The target is a YopX protein domain-containing protein from Ligilactobacillus salivarius.

Target sequence: MEEYGTLHAEPIKVGKYKGHKYFVNMNQFLCLNGYAEIPENWKDGEEDYIDVHGGVTFKGYLMNGEDKVRVIGFDTMHAGDSSAYWNLSRVEIECKHLIDGIIEVMEEDNKETEEE

Starting minibinder: MRLSEGGRRRRERRERRERNRAKSRESVKFKIEMYKLLIDFLTAILEAGGLSERAEAAIEALVEANENSYEYYIRELAKL

Predicted starting complex, target first:
């Protein structure tokens, strides 16, 4: 079983989009990061097909209260990023883009595995 | 024609994956350097001394947490 990281920091924001939870937190570098729920049967590496700001940079779990949620995520801690630009509202929009990408990958996988 | 379309779709998916992996690789490299800098900074604070027991324990816990993050991203980089 591969080891995944677990985020213990309480989310600043918890939202839901198209049936998937998303989370925003702030790291110790004071950058907002976004995360989206993925199913437990998500295949490692499928997140590479998702376009999101700076690429997917986190794969693992996030604690939301007592709930341990499997997530993938991105950050706004890249060269050229600005905290004035990557405010909460913009990070939430990017979380929704991430969820759209997750849904798209799941739909593409279903098409790829259809037989006859 | 159908095989041609399927072949083009698979090529485009591979190219998208390669672009995204390159983005993630650069992002992860940057995070590794930032965690390394933070660990060095916190360690220097500990080595300077003069902290209360509570402050020292808090800084030590932060070092450990950031070392775990550093190791996590080292492993992620190896996969990219």
């Amino acid at each position: 079983m591969e080891e995944y990281g677990t985020l213990h920091a309480e989310p600043i924001k918890v939202g839901k989009y198209k049936g998937h939870k998303y989370f925003v937190n702030m790291n110790q570098f004071l950058c907002l990061n976004g995360y989206a729920e993925i199913p437990e049967n998500w295949k490692d590496g499928e997140e590479d097909y998702i376009d999101v700001h700076g690429g997917v940079t986190f794969k693992g779990y996030l604690m939301n209260g007592e709930d341990k949620v499997r997530v993938i995520g991105f950050d706004t801690m890249h060269a050229g990023d600005s905290s004035a630009y990557w405010n909460l509202s913009r990070v939430e929009i990017e979380c929704k883009h991430l969820i759209d990408g997750i849904i798209e990958v799941m739909e593409e996988d279903n098409k790829e595995t259809e037989e006859e | 024609m159908r095989l041609s379309e399927g072949g083009r779709r698979r090529r485009e998916r591979r190219e998208r994956r390669e672009r995204n992996r390159a983005k993630s690789r650069e992002s992860v490299k940057f995070k590794i350097e930032m965690y390394k800098l933070l660990i060095d900074f916190l360690t220097a604070i500990l080595e300077a001394g003069g902290l209360s027991e509570r402050a020292e324990a808090a800084i030590e816990a932060l070092v450990e947490a950031n070392e775990n993050s550093y190791e996590y991203y080292i492993r992620e980089l190896a996969k990219l």

All structures here, and every judgement of whether a mutation helps, harms or preserves binding, are computed rather than measured.

Problem: The binder's N66 hydrogen-bonds to target Q28. Would N to S at position 66 be worth keeping?

Solution: Yes, predicted binding improves greatly, and this variant becomes the incumbent, the design to beat. Serine only grazes target Q28, while binder Y35 now packs against that glutamine and hydrogen-bonds to it. The shorter side chain may free Q28 for a better partner.

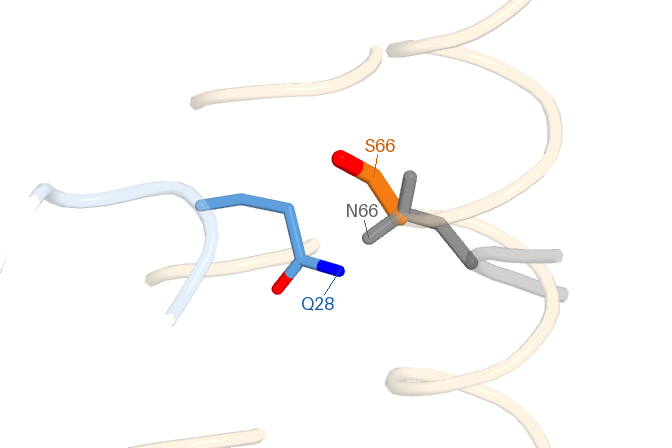
N to S at position 66 beside target Q28, with the old side chain gray, the new one orange and the target's residues blue. In every panel, a dashed line is a polar contact in that particular model; the text follows the consensus of the predictions, so the two can differ.

Problem: Consider S to D at position 24, S to A at 27, F to S at 30 and E to G at 76. The serines hydrogen-bond to the target's V56 and G54 backbones, respectively, and the second also to H78. The phenylalanine skims target M77, H78 and A79, and the glutamate hydrogen-bonds to target Y4. Worth it?

Solution: Probably not; binding is predicted to fall sharply. Those hydrogen bonds disappear, and the new aspartate sits near target D48. Lost bonds and charge repulsion may both contribute.

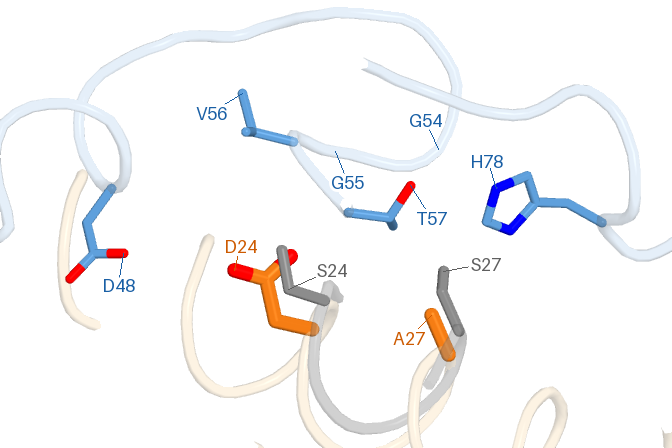
S to D at position 24 and S to A at 27, with target D48, G54, V56 and H78.

Problem: Binder S69 lightly touches target Q28. Is S to T at position 69 affinity-enhancing, affinity-reducing or affinity-neutral?

Solution: Affinity-enhancing, by prediction, so the incumbent takes it on. Threonine also only brushes target Q28, and the contacts do not explain the gain.

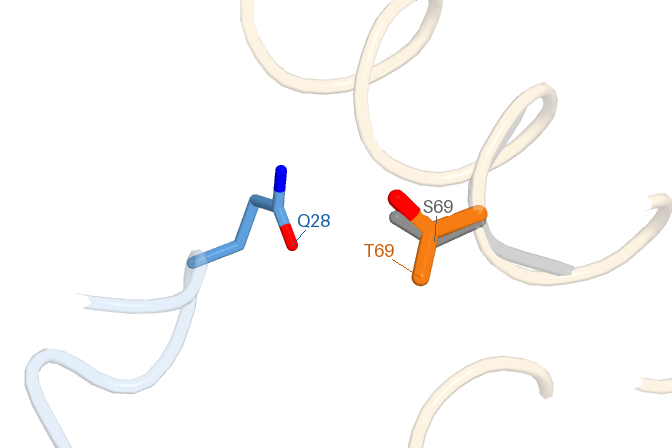
S to T at position 69, with target Q28.

Problem: Binder R13 forms salt bridges with target D109 and E112. Binder N20 hydrogen-bonds to target D48, I50 and D51, binder S24 to target V56, and binder Y35 to target Q28. Does combining R to L at position 13, N to R at 20, S to L at 24 and Y to N at 35 strengthen the hold?

Solution: No, modelled binding gets much weaker. The binder shifts, and although the new arginine pairs with target D48, the salt bridges from position 13 and the bonds to target backbone from 20 and 24 vanish, plausibly outweighing that gain.

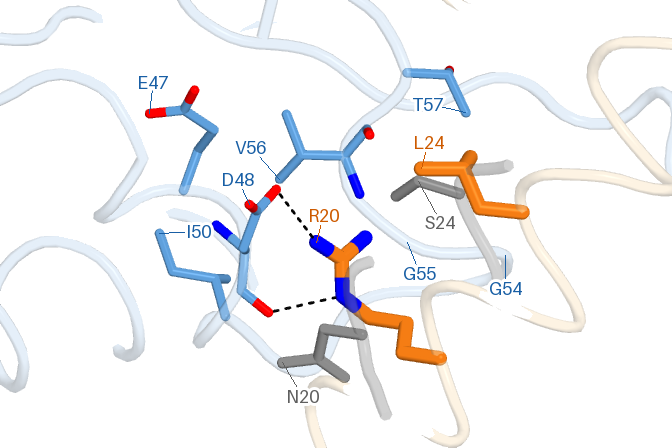
N to R at position 20 and S to L at 24, with target D48, I50, G55 and V56.

Problem: Binder R21 and K31 pair with target D48 and D75, respectively; binder M34 rests on target F29 and M77; binder K79 grazes target Y4. Would R to E at position 21, K to H at 31, M to W at 34 and K to R at 79 be worth adopting?

Solution: No, predicted binding declines steeply. The glutamate has no stable partner, histidine replaces the salt bridge to target D75 with a hydrogen bond, and tryptophan loses target M77. The missing charge pairs are a likely cause, though no mutation is isolated.

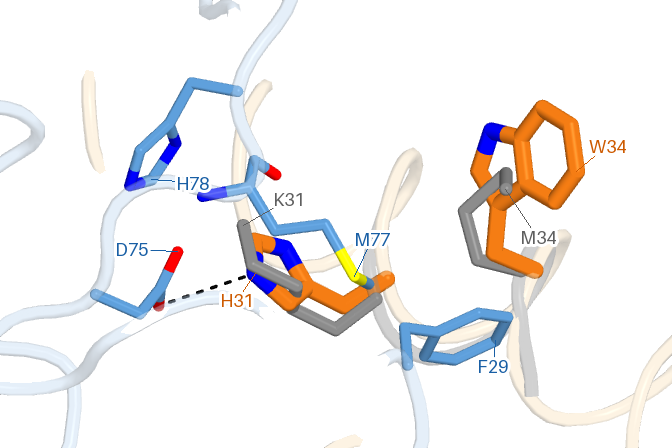
K to H at position 31 and M to W at 34, with target F29, D75, M77 and H78.

Problem: Take R to Y at position 17, K to Y at 23, K to H at 31 and M to D at 34. On the target, the arginine pairs with D48, the first lysine lies against G54 and G55, the second pairs with D75, and the methionine covers F29 and M77. Worth making?

Solution: Probably not; a large loss of binding is expected. Much of the packing survives, but both salt bridges go, and aspartate brings charge to a hydrophobic patch. Either could be costly.

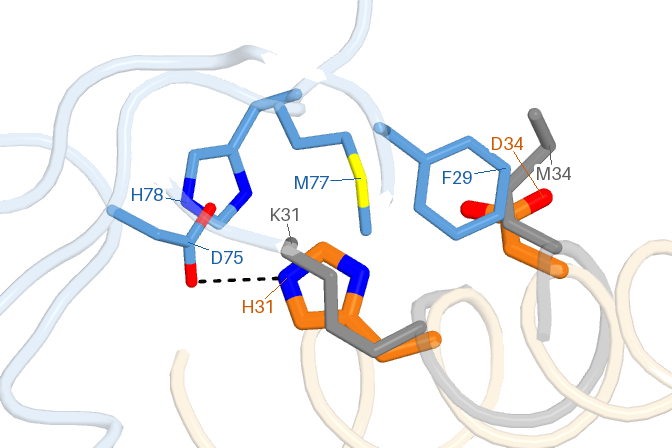
K to H at position 31 and M to D at 34, with target F29, D75, M77 and H78.

Problem: Binder R9, R13 and R21 pair with target acids, and binder S27 hydrogen-bonds to target G54 and H78. How would you categorise R to I at position 9, R to K at 13, R to E at 21 and S to D at 27?

Solution: Strongly affinity-reducing, as computed. Isoleucine loses target E108 and E115, while lysine keeps target E112 but not D109. The new acids lie near target D48 and D75, which probably repel them.

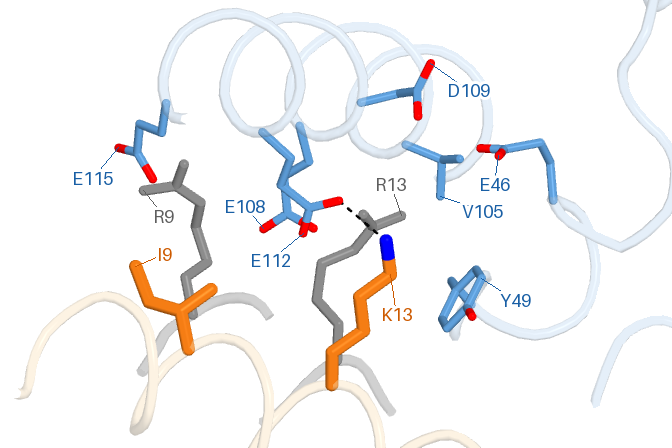
R to K at position 13 and R to I at 9, with target Y49, E108, D109, E112 and E115.

Problem: Binder V28 just reaches target T57. Does V to L at position 28 tighten the binder's grip?

Solution: No, predicted binding stays roughly where it was, and the incumbent stands. The longer leucine settles against target T57, apparently adding too little to matter alone.

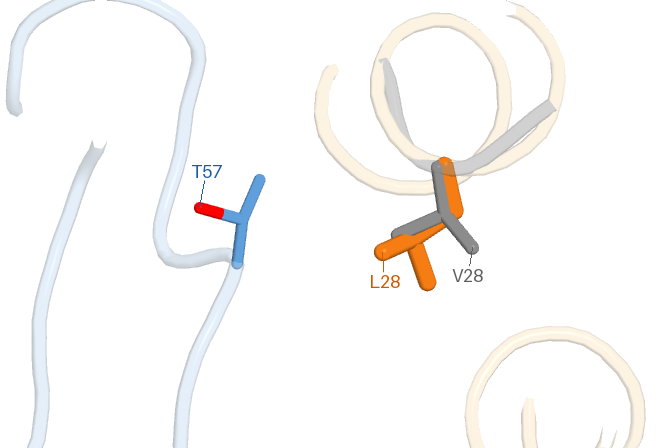
V to L at position 28, with target T57.

Problem: A variant carries R to K at position 9, L to Y at 38, A to N at 65 and E to W at 76. On the target, the old residues respectively pair with E108 and E115, rest on F29, graze Q28 and hydrogen-bond to Y4. Is it worth keeping?

Solution: No, modelled binding declines greatly. Tryptophan spreads over target Y4 and V56 through K59 without the hydrogen bond, lysine finds no lasting partner, and binder Y35 lets go of target Q28. Broader packing seemingly cannot repay these losses.

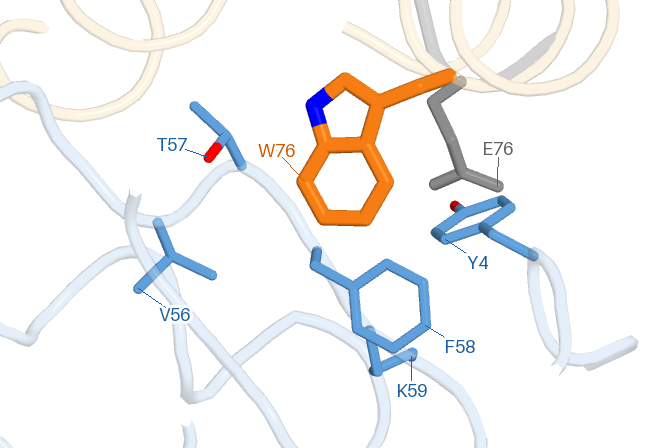
E to W at position 76, with target Y4 and V56 through K59.

Problem: What about E to V at position 76 alone, where the glutamate hydrogen-bonds to target Y4? Worth it?

Solution: Probably not; binding is predicted to fall a long way. Valine touches target Y4, but its side chain cannot hydrogen-bond. That bond or the negative charge likely matters, consistent with the variants carrying glycine and tryptophan here.

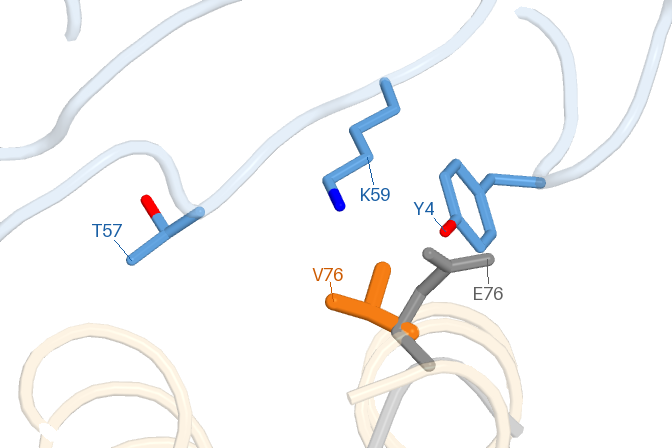
E to V at position 76, with target Y4, T57 and K59.

Problem: Binder R11 makes no lasting contact with the target. Is R to Q at position 11 enhancing, reducing or neutral?

Solution: Affinity-neutral in the prediction, leaving the incumbent unchanged. Glutamine does not engage the target either, which presumably explains it.

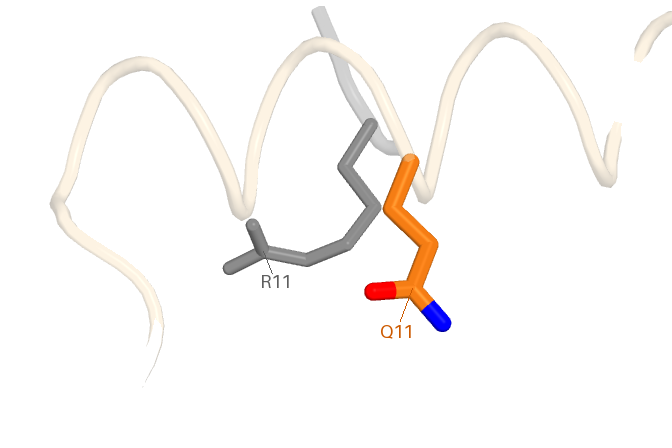
R to Q at position 11, with no target residue near enough to draw.

Problem: Binder R16 leans on target Y49. Does R to L at position 16 strengthen the hold?

Solution: No, computed binding is about the same, and the arginine stays. Leucine also lies against target Y49, suggesting that this contact needs no charge.

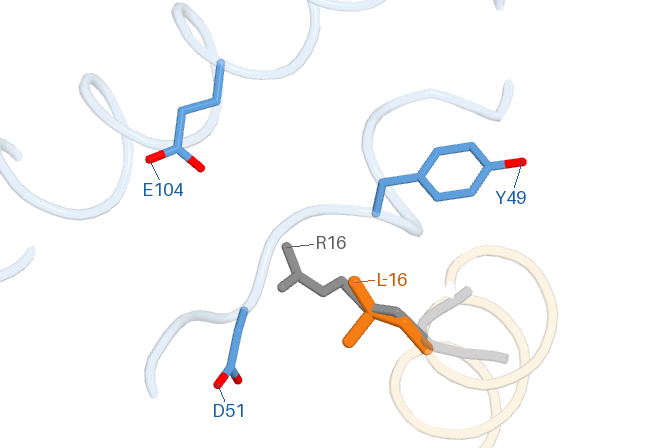
R to L at position 16, with target Y49, D51 and E104.

Problem: Binder K23 touches target G54 and G55, binder Y35 engages target Q28, F29 and M77, and binder N68 and K79 graze target E2 and Y4, respectively. Would K to R at position 23, Y to L at 35, N to F at 68 and K to A at 79 be worth adopting?

Solution: No, predicted binding drops heavily. On the target, arginine keeps only G54, leucine keeps only F29, phenylalanine meets M1, and alanine holds nothing. Losing the tyrosine's contacts probably accounts for part of the drop.

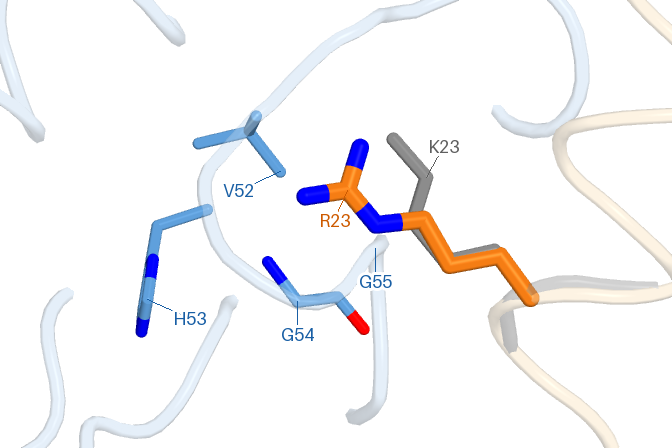
K to R at position 23, with target V52, H53, G54 and G55.

Problem: Consider R to Q at position 11, S to V at 24, V to L at 28 and K to T at 79. The arginine has no steady target partner, the serine hydrogen-bonds to the target's V56 backbone, and the last two brush target T57 and Y4. Worth it?

Solution: Probably, yes. A gain in binding is predicted, and all four mutations enter the incumbent. Binder V24 packs against target G55 and binder L28 against target T57, while positions 11 and 79 make no stable contact. Binder R16 also gains a salt bridge to target D51. Since the mutations at 11 and 28 are neutral alone, the gain may come from 24, 79 or the combination.

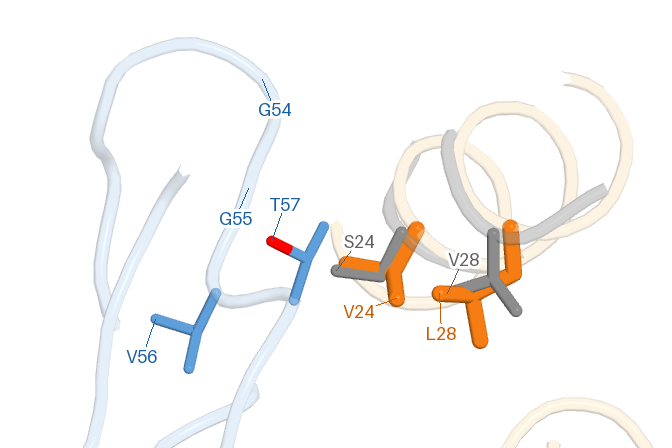
S to V at position 24 and V to L at 28, with target G54 through T57.

Problem: Binder R75 rests against target Y4. How would you categorise R to Q at position 75?

Solution: Affinity-neutral, as modelled, so the incumbent remains. Glutamine preserves the contact with target Y4, which seems not to depend on charge.

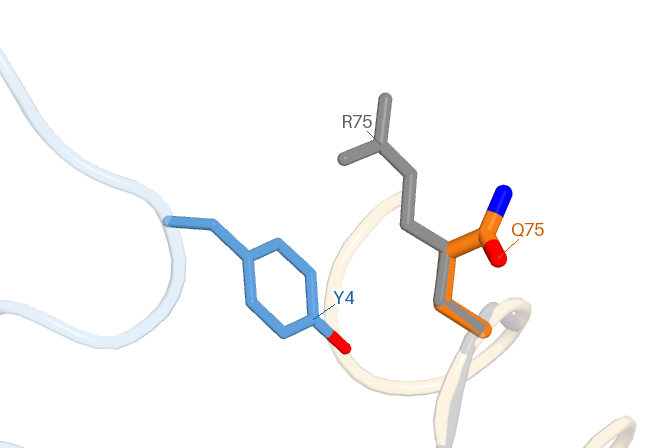
R to Q at position 75, with target Y4.

Problem: Binder Y35 hydrogen-bonds to target Q28 and packs against the target's Q28, F29 and M77. Does Y to L at position 35, by itself, strengthen binding?

Solution: No, predicted binding gets weaker, and the tyrosine stays. Leucine retains only target F29. Tyrosine probably suits this site because its ring spans the patch while it also offers a hydrogen bond; the earlier asparagine keeps a bond but loses much of the packing.

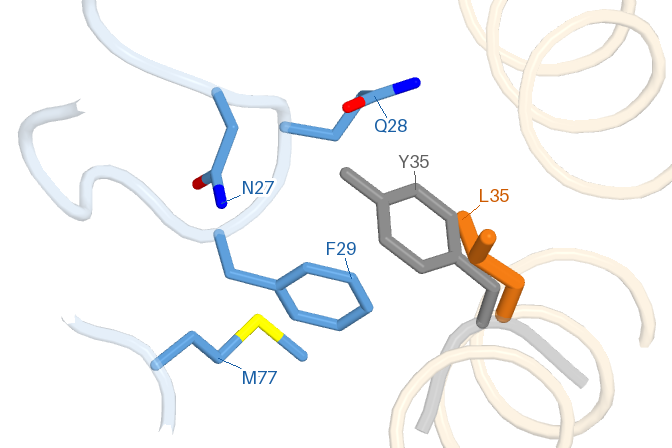
Y to L at position 35, with target N27, Q28, F29 and M77.

The best design overall carries R to Q at position 11, S to V at 24, V to L at 28, N to S at 66, S to T at 69 and K to T at 79. It is predicted to bind far better than the start, with a confidently modelled interface.

Final sequence: MRLSEGGRRRQERRERRERNRAKVRESLKFKIEMYKLLIDFLTAILEAGGLSERAEAAIEALVEASENTYEYYIRELATL

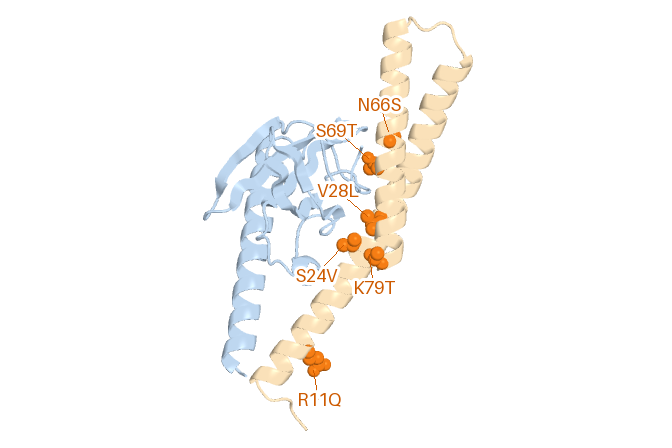
The whole final complex, with the target pale blue, the binder pale orange and side chains that differ from the start as orange spheres.

The predictions favor a first helix that meets the target's acids with positive charge: binder R9 and R13 at target E115 and E112, binder R17 and R21 at target D48, and binder K31 at target D75. Small polar residues at binder positions 20 and 27 bond to the target's backbone, valine and leucine fit at 24 and 28, and hydrophobic residues at 34 and 38 cover target F29. Most of these preferences are inferred from grouped mutations.

Single mutations give firmer support to tyrosine at 35, serine at 66 and threonine at 69, all near target Q28, and to glutamate at 76, which ends up bonding to target Y4 and pairing with target K59. Positions 11, 16 and 75 tolerate the substitutions tried. The predictions argue against placing acids near target D48, D75 or the F29 and M77 patch, and against trading the salt bridges, or the hydrogen bonds at binder positions 35 and 76, for packing alone.